# A nanobody against a bacterial acyl-CoA dehydrogenase family protein

The surface this nanobody covers is a patch of helices and neighbouring loops on its target, a bacterial protein of the acyl-CoA dehydrogenase family.

Target sequence: MRFLPTEEQVAFAEAIDEIVEGAGGADIARSWADGDTAAGLALWEQFAELGLLGLRVSEDEGGFGGSLSDLVVVFERLGYHGIPGPYLETVALLPGLVDAATRGELAAGAIATASVDGVA

Starting nanobody: QVQLQESGGGLVQAGGSLRLSCAASGSTLSILNFGWYRQAPGKEREQVAGILVRRRISYADSVKGRFTISRDNDTVYLQMNSLKPEDTAVYYCAARPFLGPPGEGGYKYWGQGTQVTVSS

Folding the sequences together gives this model.
């Protein structure tokens, strides 16, 4: 069965495409592979500021409270662009593995990419 | 980094009209939700209108039918008709990330405000 996104999910997809293109598009992954992570980390900080890291954190804990279908829409676009970084681990997995204080930090966008490497 | 700049305030007689503008600049504007807030002297700041990305418009009961919020690209407007002395306040444009926490606390970007004074 083919996934059919809602109007809100279409807006998510369009926003991700716009942010990635503004941050360098395909050059982000190329630079990262060459050891230059500056663009990828800047993109991570931008997504954190926009609330992406709290997508799966409940509203009561300061997050967006998004569904699994919201997650699928977001990760399909990140995958399409080949975006480097631990997005799956941080957005999809980490909320279920940590305490409420750490979920609050996710929702606030306070977790850096380097700090999530040690969770898995 | 989002900056908001209001304009269009001023002195108007009761029953008159004003149109406030909020010029937004910076990155990621397409995924921001916008609102207009006002604060009269000695009172708490209150939301008078909100506009969500591609979803819905809301108004405070005290302005419903008289105020209209709209958005054209990077500019958000508040059309204020049938103004009353009670509408006298500093009006602020505010923006929040699309995926940010709900409520006033999620509004991370604020303008400097524009004074609206309604004389009897």
């Amino acid at each position: 069965m083919r996934f059919l996104p809602t109007e809100e999910q279409v807006a998510f997809a369009e926003a991700i495409d716009e942010i990635v293109e503004g941050a360098g598009g395909a050059d982000i992954a190329r630079s990262w592979a060459d050891g230059d992570t500056a663009a990828g980390l800047a993109l991570w900080e931008q997504f954190a500021e926009l609330g992406l890291l709290g997508l799966r954190v409940s509203e009561d804990e300061g997050g967006f409270g998004g569904s699994l279908s919201d997650l699928v829409v977001v990760f399909e676009r990140l995958g399409y662009h080949g975006i480097p970084g631990p997005y799956l681990e941080t957005v999809a997995l980490l909320p279920g593995l940590v305490d409420a204080a750490t979920r609050g930090e996710l929702a606030a966008g306070a977790i850096a990419t380097a700090s999530v490497d040690g969770v898995a | 980094q989002v900056q908001l700049q209001e304009s269009g305030g001023g002195l108007v007689q009761a029953g008159g009209s004003l149109r406030l503008s909020c010029a937004a600049s910076g990155s990621t504007l397409s995924i921001l939700n916008f609102g207009w807030y006002r604060q009269a002297p000695g009172k708490e700041r209150e939301q008078v209108a909100g506009i969500l990305v591609r979803r819905r418009i809301s108004y405070a009961d005290s302005v419903k039918g008289r105020f209209t919020i709209s958005r054209d690209n990077d500019t958000v407007y508040l059309q204020m008709n049938s103004l009353k002395p009670e509408d006298t306040a500093v009006y602020y444009c505010a923006a929040r990330p699309f995926l940010g926490p709900p409520g006033e606390g999620g509004y991370k970007y604020w303008g400097q405000g524009t004074q609206v004074t309604v004389s009897s």

All structures here are computer models, and every effect on binding is predicted from them rather than measured. Each step makes one mutation in the incumbent, the best design so far. Residues are numbered sequentially along each chain, not by an antibody scheme.

## The binder's CDR1 loop

The starting design has no reliable pose, so the contacts of its S30 are unknown. Does the S30I variant hold onto the target as well?

No, it is predicted to hold on less well, and S30 stays. The pose remains uncertain, so no contact explains why.

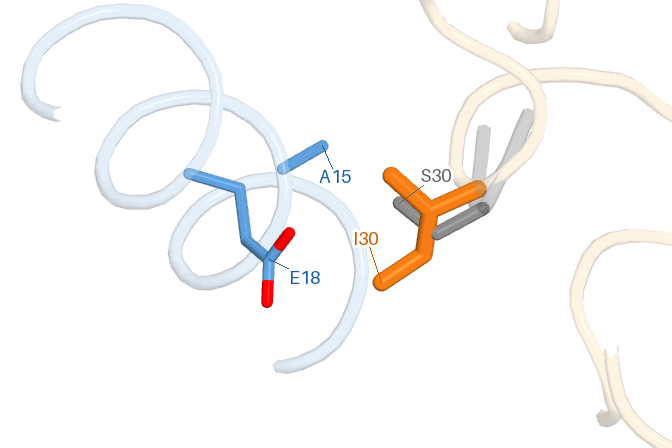
S30I, with the old side chain in gray, the new in orange, and target A15 and E18 in blue. These views use one predicted model apiece and draw its polar contacts as dashes; some don't hold up in repeat predictions, and the text doesn't count them.

Would S27G, at another serine with unknown partners, set this binder back?

No, in the prediction it is more like standing still. The binder still has no settled position, and S27 is kept.

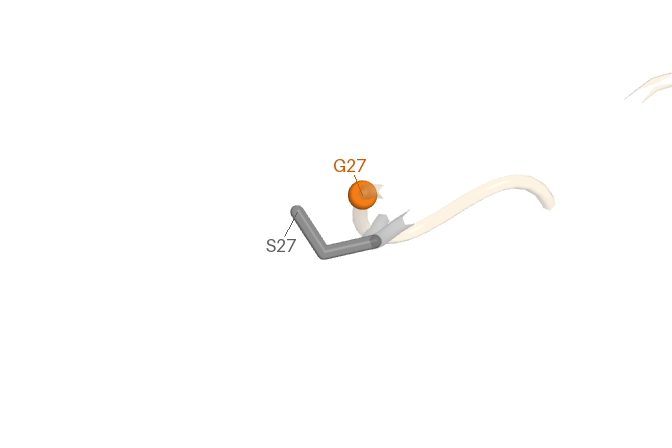
S27G, with the old binder laid onto the new pose.

## CDR3, CDR1 and the target's helices

Binder L99, in CDR3, also has no assignable contacts. How would you describe the impact of L99W on binding?

Positive, by the prediction, and this becomes the incumbent. A defined pose appears, with W99 against target F12, I16, I19, F47, L50, G51 and L52, and a backbone-to-backbone hydrogen bond to L50. The broad indole probably anchors the loop in this hydrophobic patch better than leucine can.

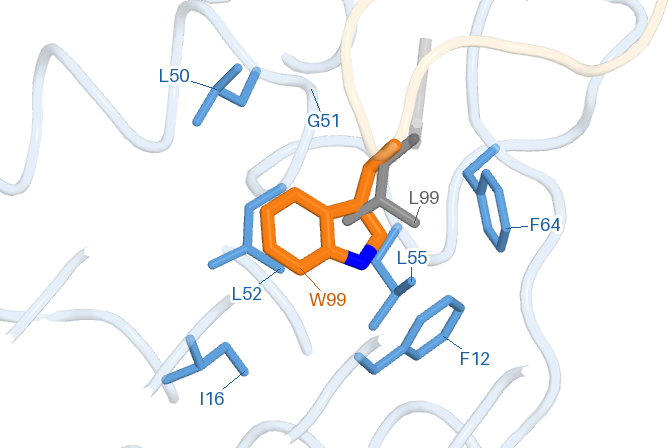
L99W among target F12, I16, L50, G51 and L52.

Nearby, binder P97 rests on target L50. Should I expect P97W to leave binding intact, or change it?

Expect a change for the worse, so P97 stays. W97 still meets L50, and binder R54 gains a hydrogen bond to the backbone of target E7, but W99 loses its F47 contact and its backbone bond. The added bulk may shift that anchor.

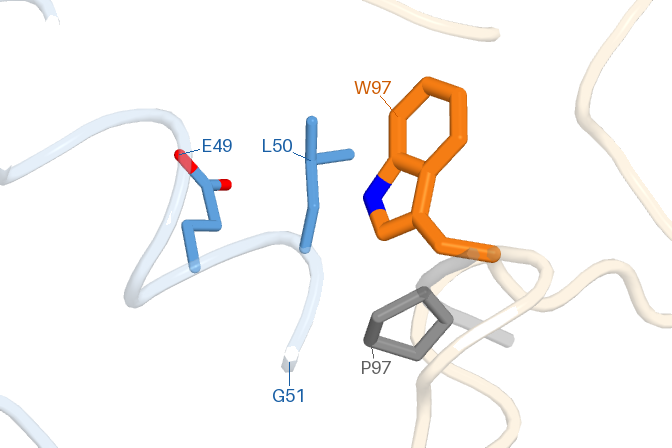
P97W beside target E49, L50 and G51.

In CDR1, T28 lies against target Q46. Is the binder worse than the incumbent after T28K?

Yes, it is predicted to bind far worse, and T28 is retained. The variant cannot be placed reliably. A long, charged lysine may fit poorly here, but there are no contacts to confirm that.

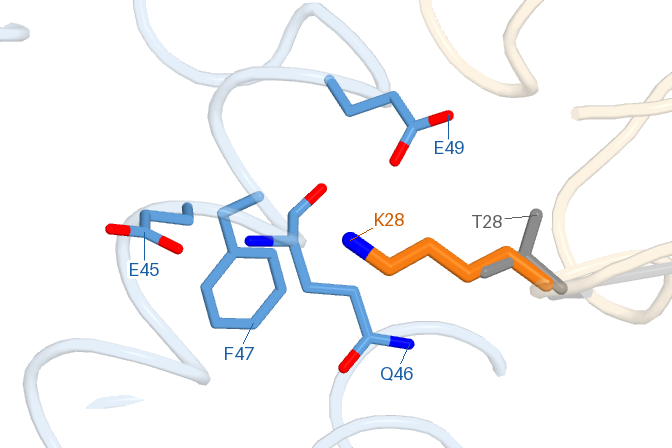
T28K near target E45, Q46, F47 and E49.

Binder I31 touches target I19 and L50. Does the I31L variant hold on as well as before?

Yes, and even better in the model, so L31 is carried forward. It keeps both contacts and adds target A15. Moving the side chain's branch outward seems to match the helix surface more closely.

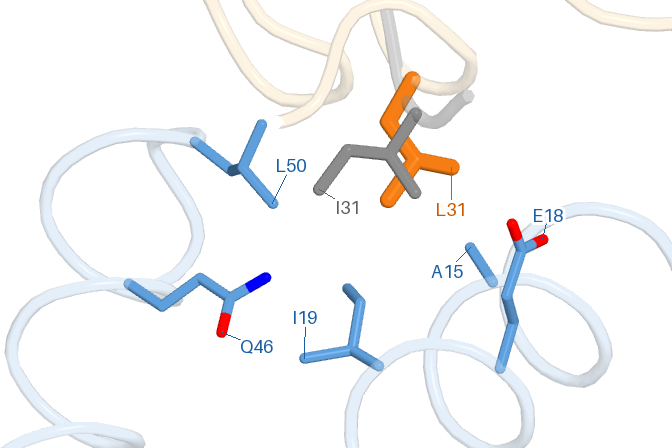
I31L with target A15, I19 and L50.

## CDR2 and CDR3 at the edges of the site

R54 in CDR2 forms a salt bridge with target E14. Would R54N be a step backward?

No, predicted binding is about level, and the incumbent stands. N54 has no lasting contact, while binder T28 picks up target L50. The salt bridge may be worth little, as is common for those exposed to water.

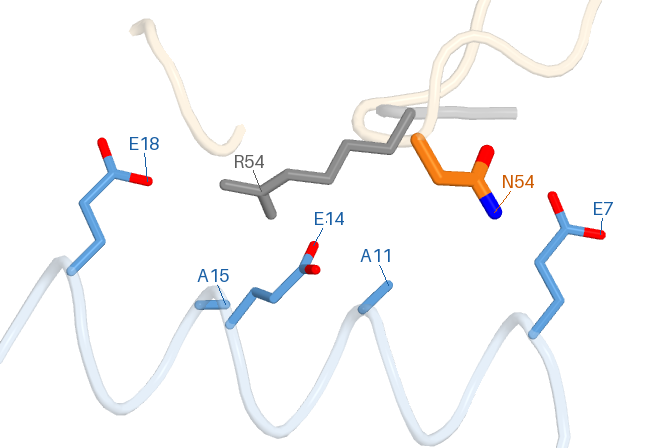
R54N near target A11, E14 and E18.

P101 in CDR3 sits on G62 in a target loop. What is the impact of P101G?

Negative, according to the prediction, so proline stays. G101 only grazes target G62, G63 and F64. Removing the ring probably costs both contact surface and loop stiffness.

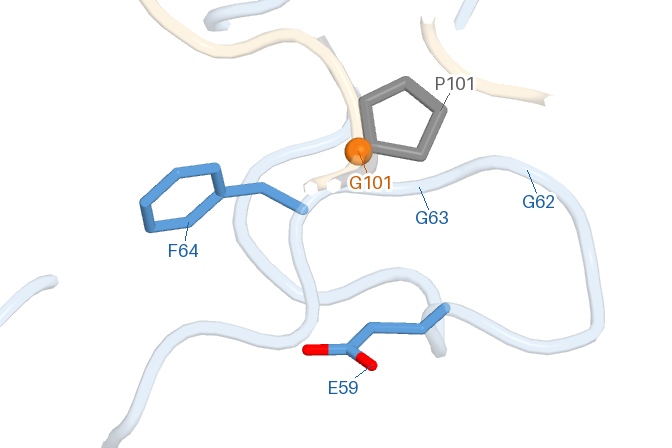
P101G beside target E59, G62, G63 and F64.

R55 in CDR2 leans on target E8. Should I expect R55Y to change binding?

Expect it to leave binding intact, and the mutation is not adopted. Y55 finds no steady partner, while binder P101 adds target G63. Position 55 appears to contribute little.

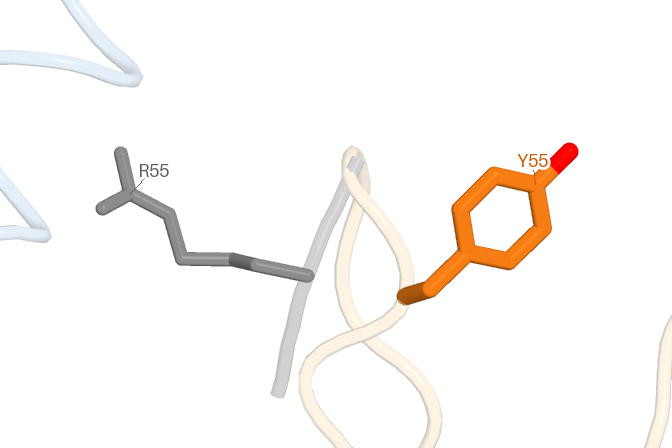
R55Y, with the old binder laid onto the new pose.

## CDR3 over target F12 and L50

Binder F98 covers target A11, F12 and A15. Does F98H make a worse binder than the incumbent?

Yes, a far worse one in the prediction, and it is dropped. No dependable pose remains. Histidine is smaller and more polar, and likely a poor match for these nonpolar side chains.

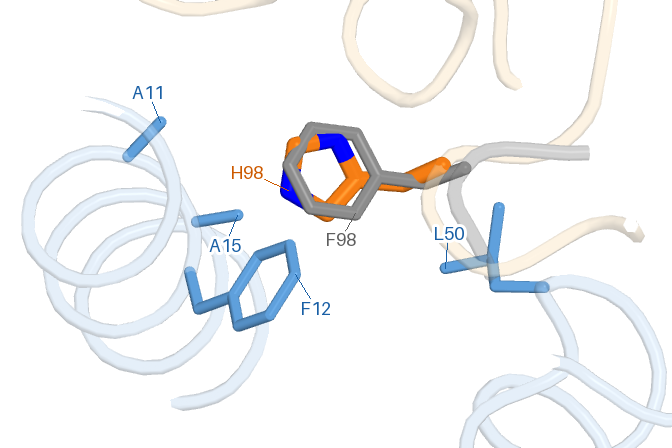
F98H with target A11, F12, A15 and L50.

With P97I replacing the proline that touches target L50, does the binder hold on as well as before?

No, its predicted hold is much weaker, so P97 remains. The pose becomes uncertain, perhaps because the loop needs proline's constrained backbone to present F98 and W99.

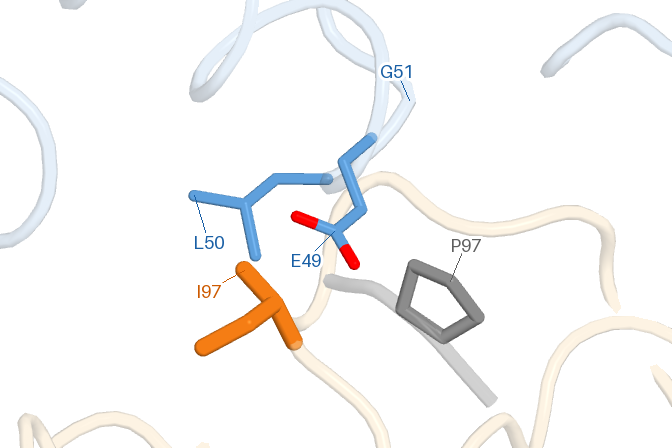
P97I near target E49, L50 and G51.

Would P97V, at that same contact with target L50, be a step backward?

Yes, modelled binding worsens, and valine is set aside. V97 still touches L50, but binder T28 loses target Q46 and binder W99 loses target F47. As with tryptophan, touching L50 is not enough, which suggests that proline matters for its shape.

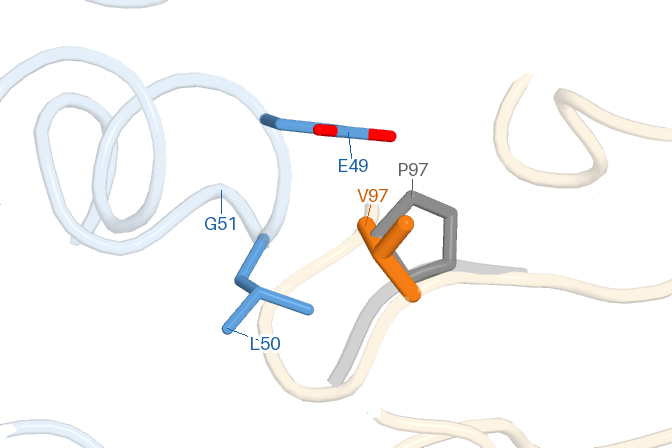
P97V near target E49, L50 and G51.

## Around target E49 and L50

L32 in CDR1 makes no consistent contact with the target. How would you describe the impact of L32Y?

Positive, the prediction says, and Y32 joins the incumbent. It hydrogen-bonds to target E49 and lies against L50. Binder K108 also gains a salt bridge to E49, though T28 leaves target Q46. Tyrosine probably helps by offering a ring to the leucine and a hydroxyl to the glutamate.

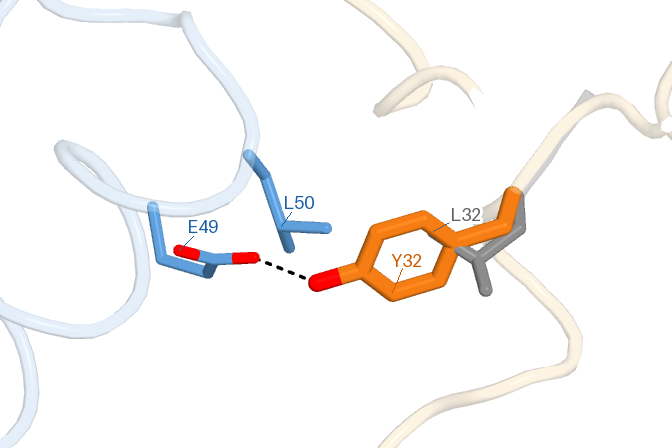
L32Y with target E49 and L50.

G100 in CDR3 just brushes target L50 and F64. Should I expect G100F to leave binding intact, or change it?

Expect it to stay about the same, so G100 is kept. F100 settles against target L50 and G51, and binder P101 reaches target E59. The contacts do not explain why this extra packing brings no gain.

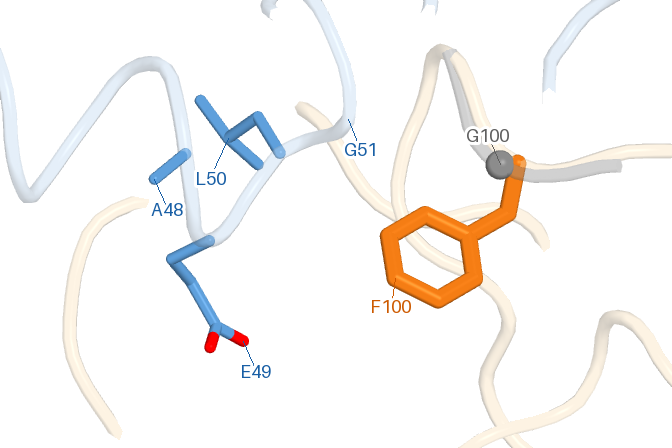
G100F beside target A48, E49, L50 and G51.

## CDR3 positions 97 to 99

Binder W99 now contacts target F12, A15, I16, I19, L50, G51, L52 and F64, with its backbone bonded to that of L50. Is the binder worse after W99Q?

Yes, predicted binding is far worse, and W99 stays. The variant has no trustworthy pose. Glutamine could make the same backbone bond, so the loss of the large hydrophobic ring is the likely cause.

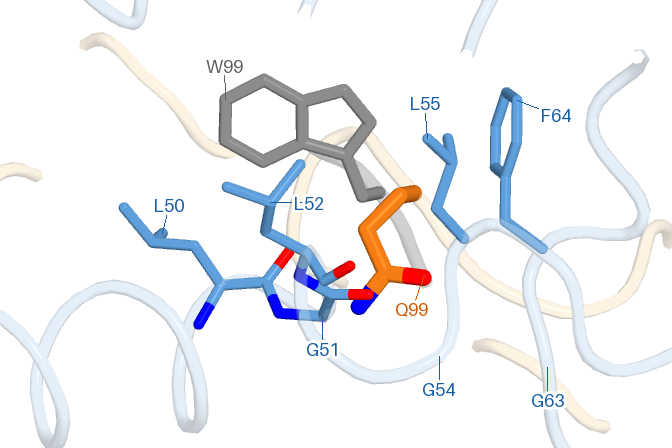
W99Q among target L50, G51, L52 and F64.

P97 has been resting on target L50. With Y32 now in place, does a P97I variant hold on as well as the incumbent?

No, it is again predicted to hold on far less well, and proline is kept. The pose is lost once more, so the added bonds to target E49 apparently cannot compensate.

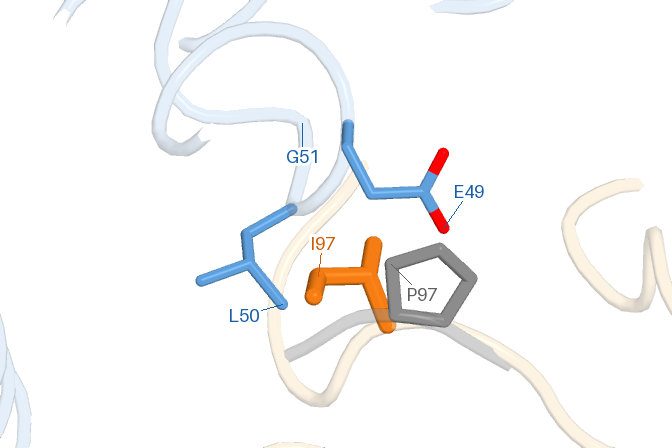
P97I with target E49, L50 and G51.

Binder F98 still lies across target A11, F12 and A15. Would F98Y be a step backward?

No, it is a predicted step forward and becomes the incumbent. Y98 keeps F12 and A15 but gives up A11, and binder S30 loses a hydrogen bond to target E18. Unlike histidine, tyrosine retains the six-membered ring, which probably preserves the fit, but the contacts do not account for the gain.

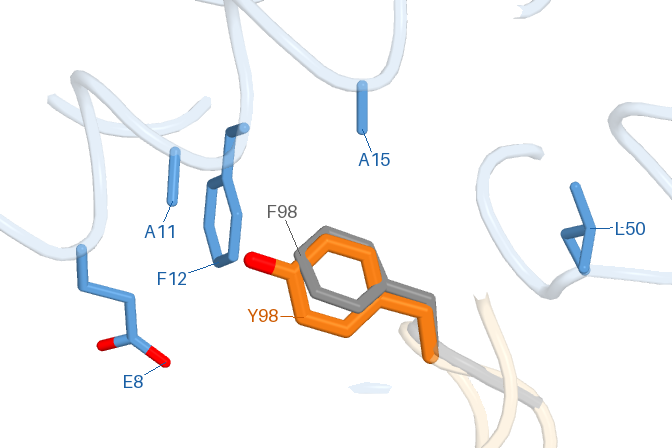
F98Y with target E8, A11, F12 and A15.

## The whole interface

The best design is I31L/L32Y/F98Y/L99W. It has a confidently modelled interface and is predicted to bind far better than the start.

Final nanobody: QVQLQESGGGLVQAGGSLRLSCAASGSTLSLYNFGWYRQAPGKEREQVAGILVRRRISYADSVKGRFTISRDNDTVYLQMNSLKPEDTAVYYCAARPYWGPPGEGGYKYWGQGTQVTVSS

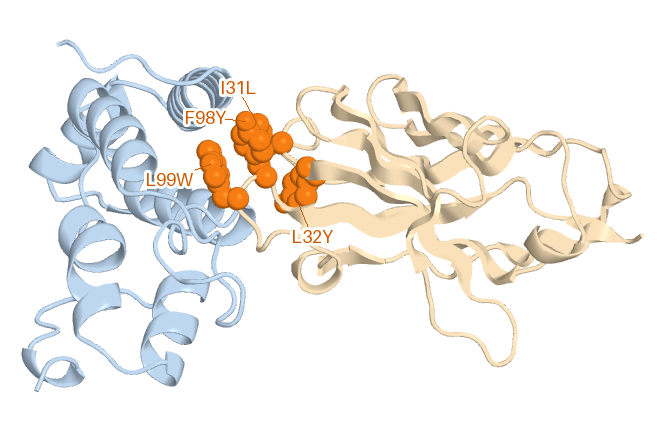
The final complex, with the target in pale blue, the binder in pale orange and the mutated side chains as orange spheres.

The predictions favor a binder built around a hydrophobic core. Tryptophan at 99 covers the target patch around F12, I16, I19, L50 and L52. Beside it, position 98 needs a six-membered aromatic ring, preferably tyrosine, over target F12 and A15, while leucine at 31 spans target A15, I19 and L50. Prolines are preferred at 97 and 101, probably to hold CDR3 in shape. The polar contacts centre on target E49, which takes hydrogen bonds from binder Y32 and Y109 and a salt bridge from K108.

The predictions argue against smaller polar replacements at binder positions 98 and 99, giving up P97 or P101, lysine at 28 and, in the starting design at least, isoleucine at 30. The mutations tried at 27, 54, 55 and 100 make little predicted difference.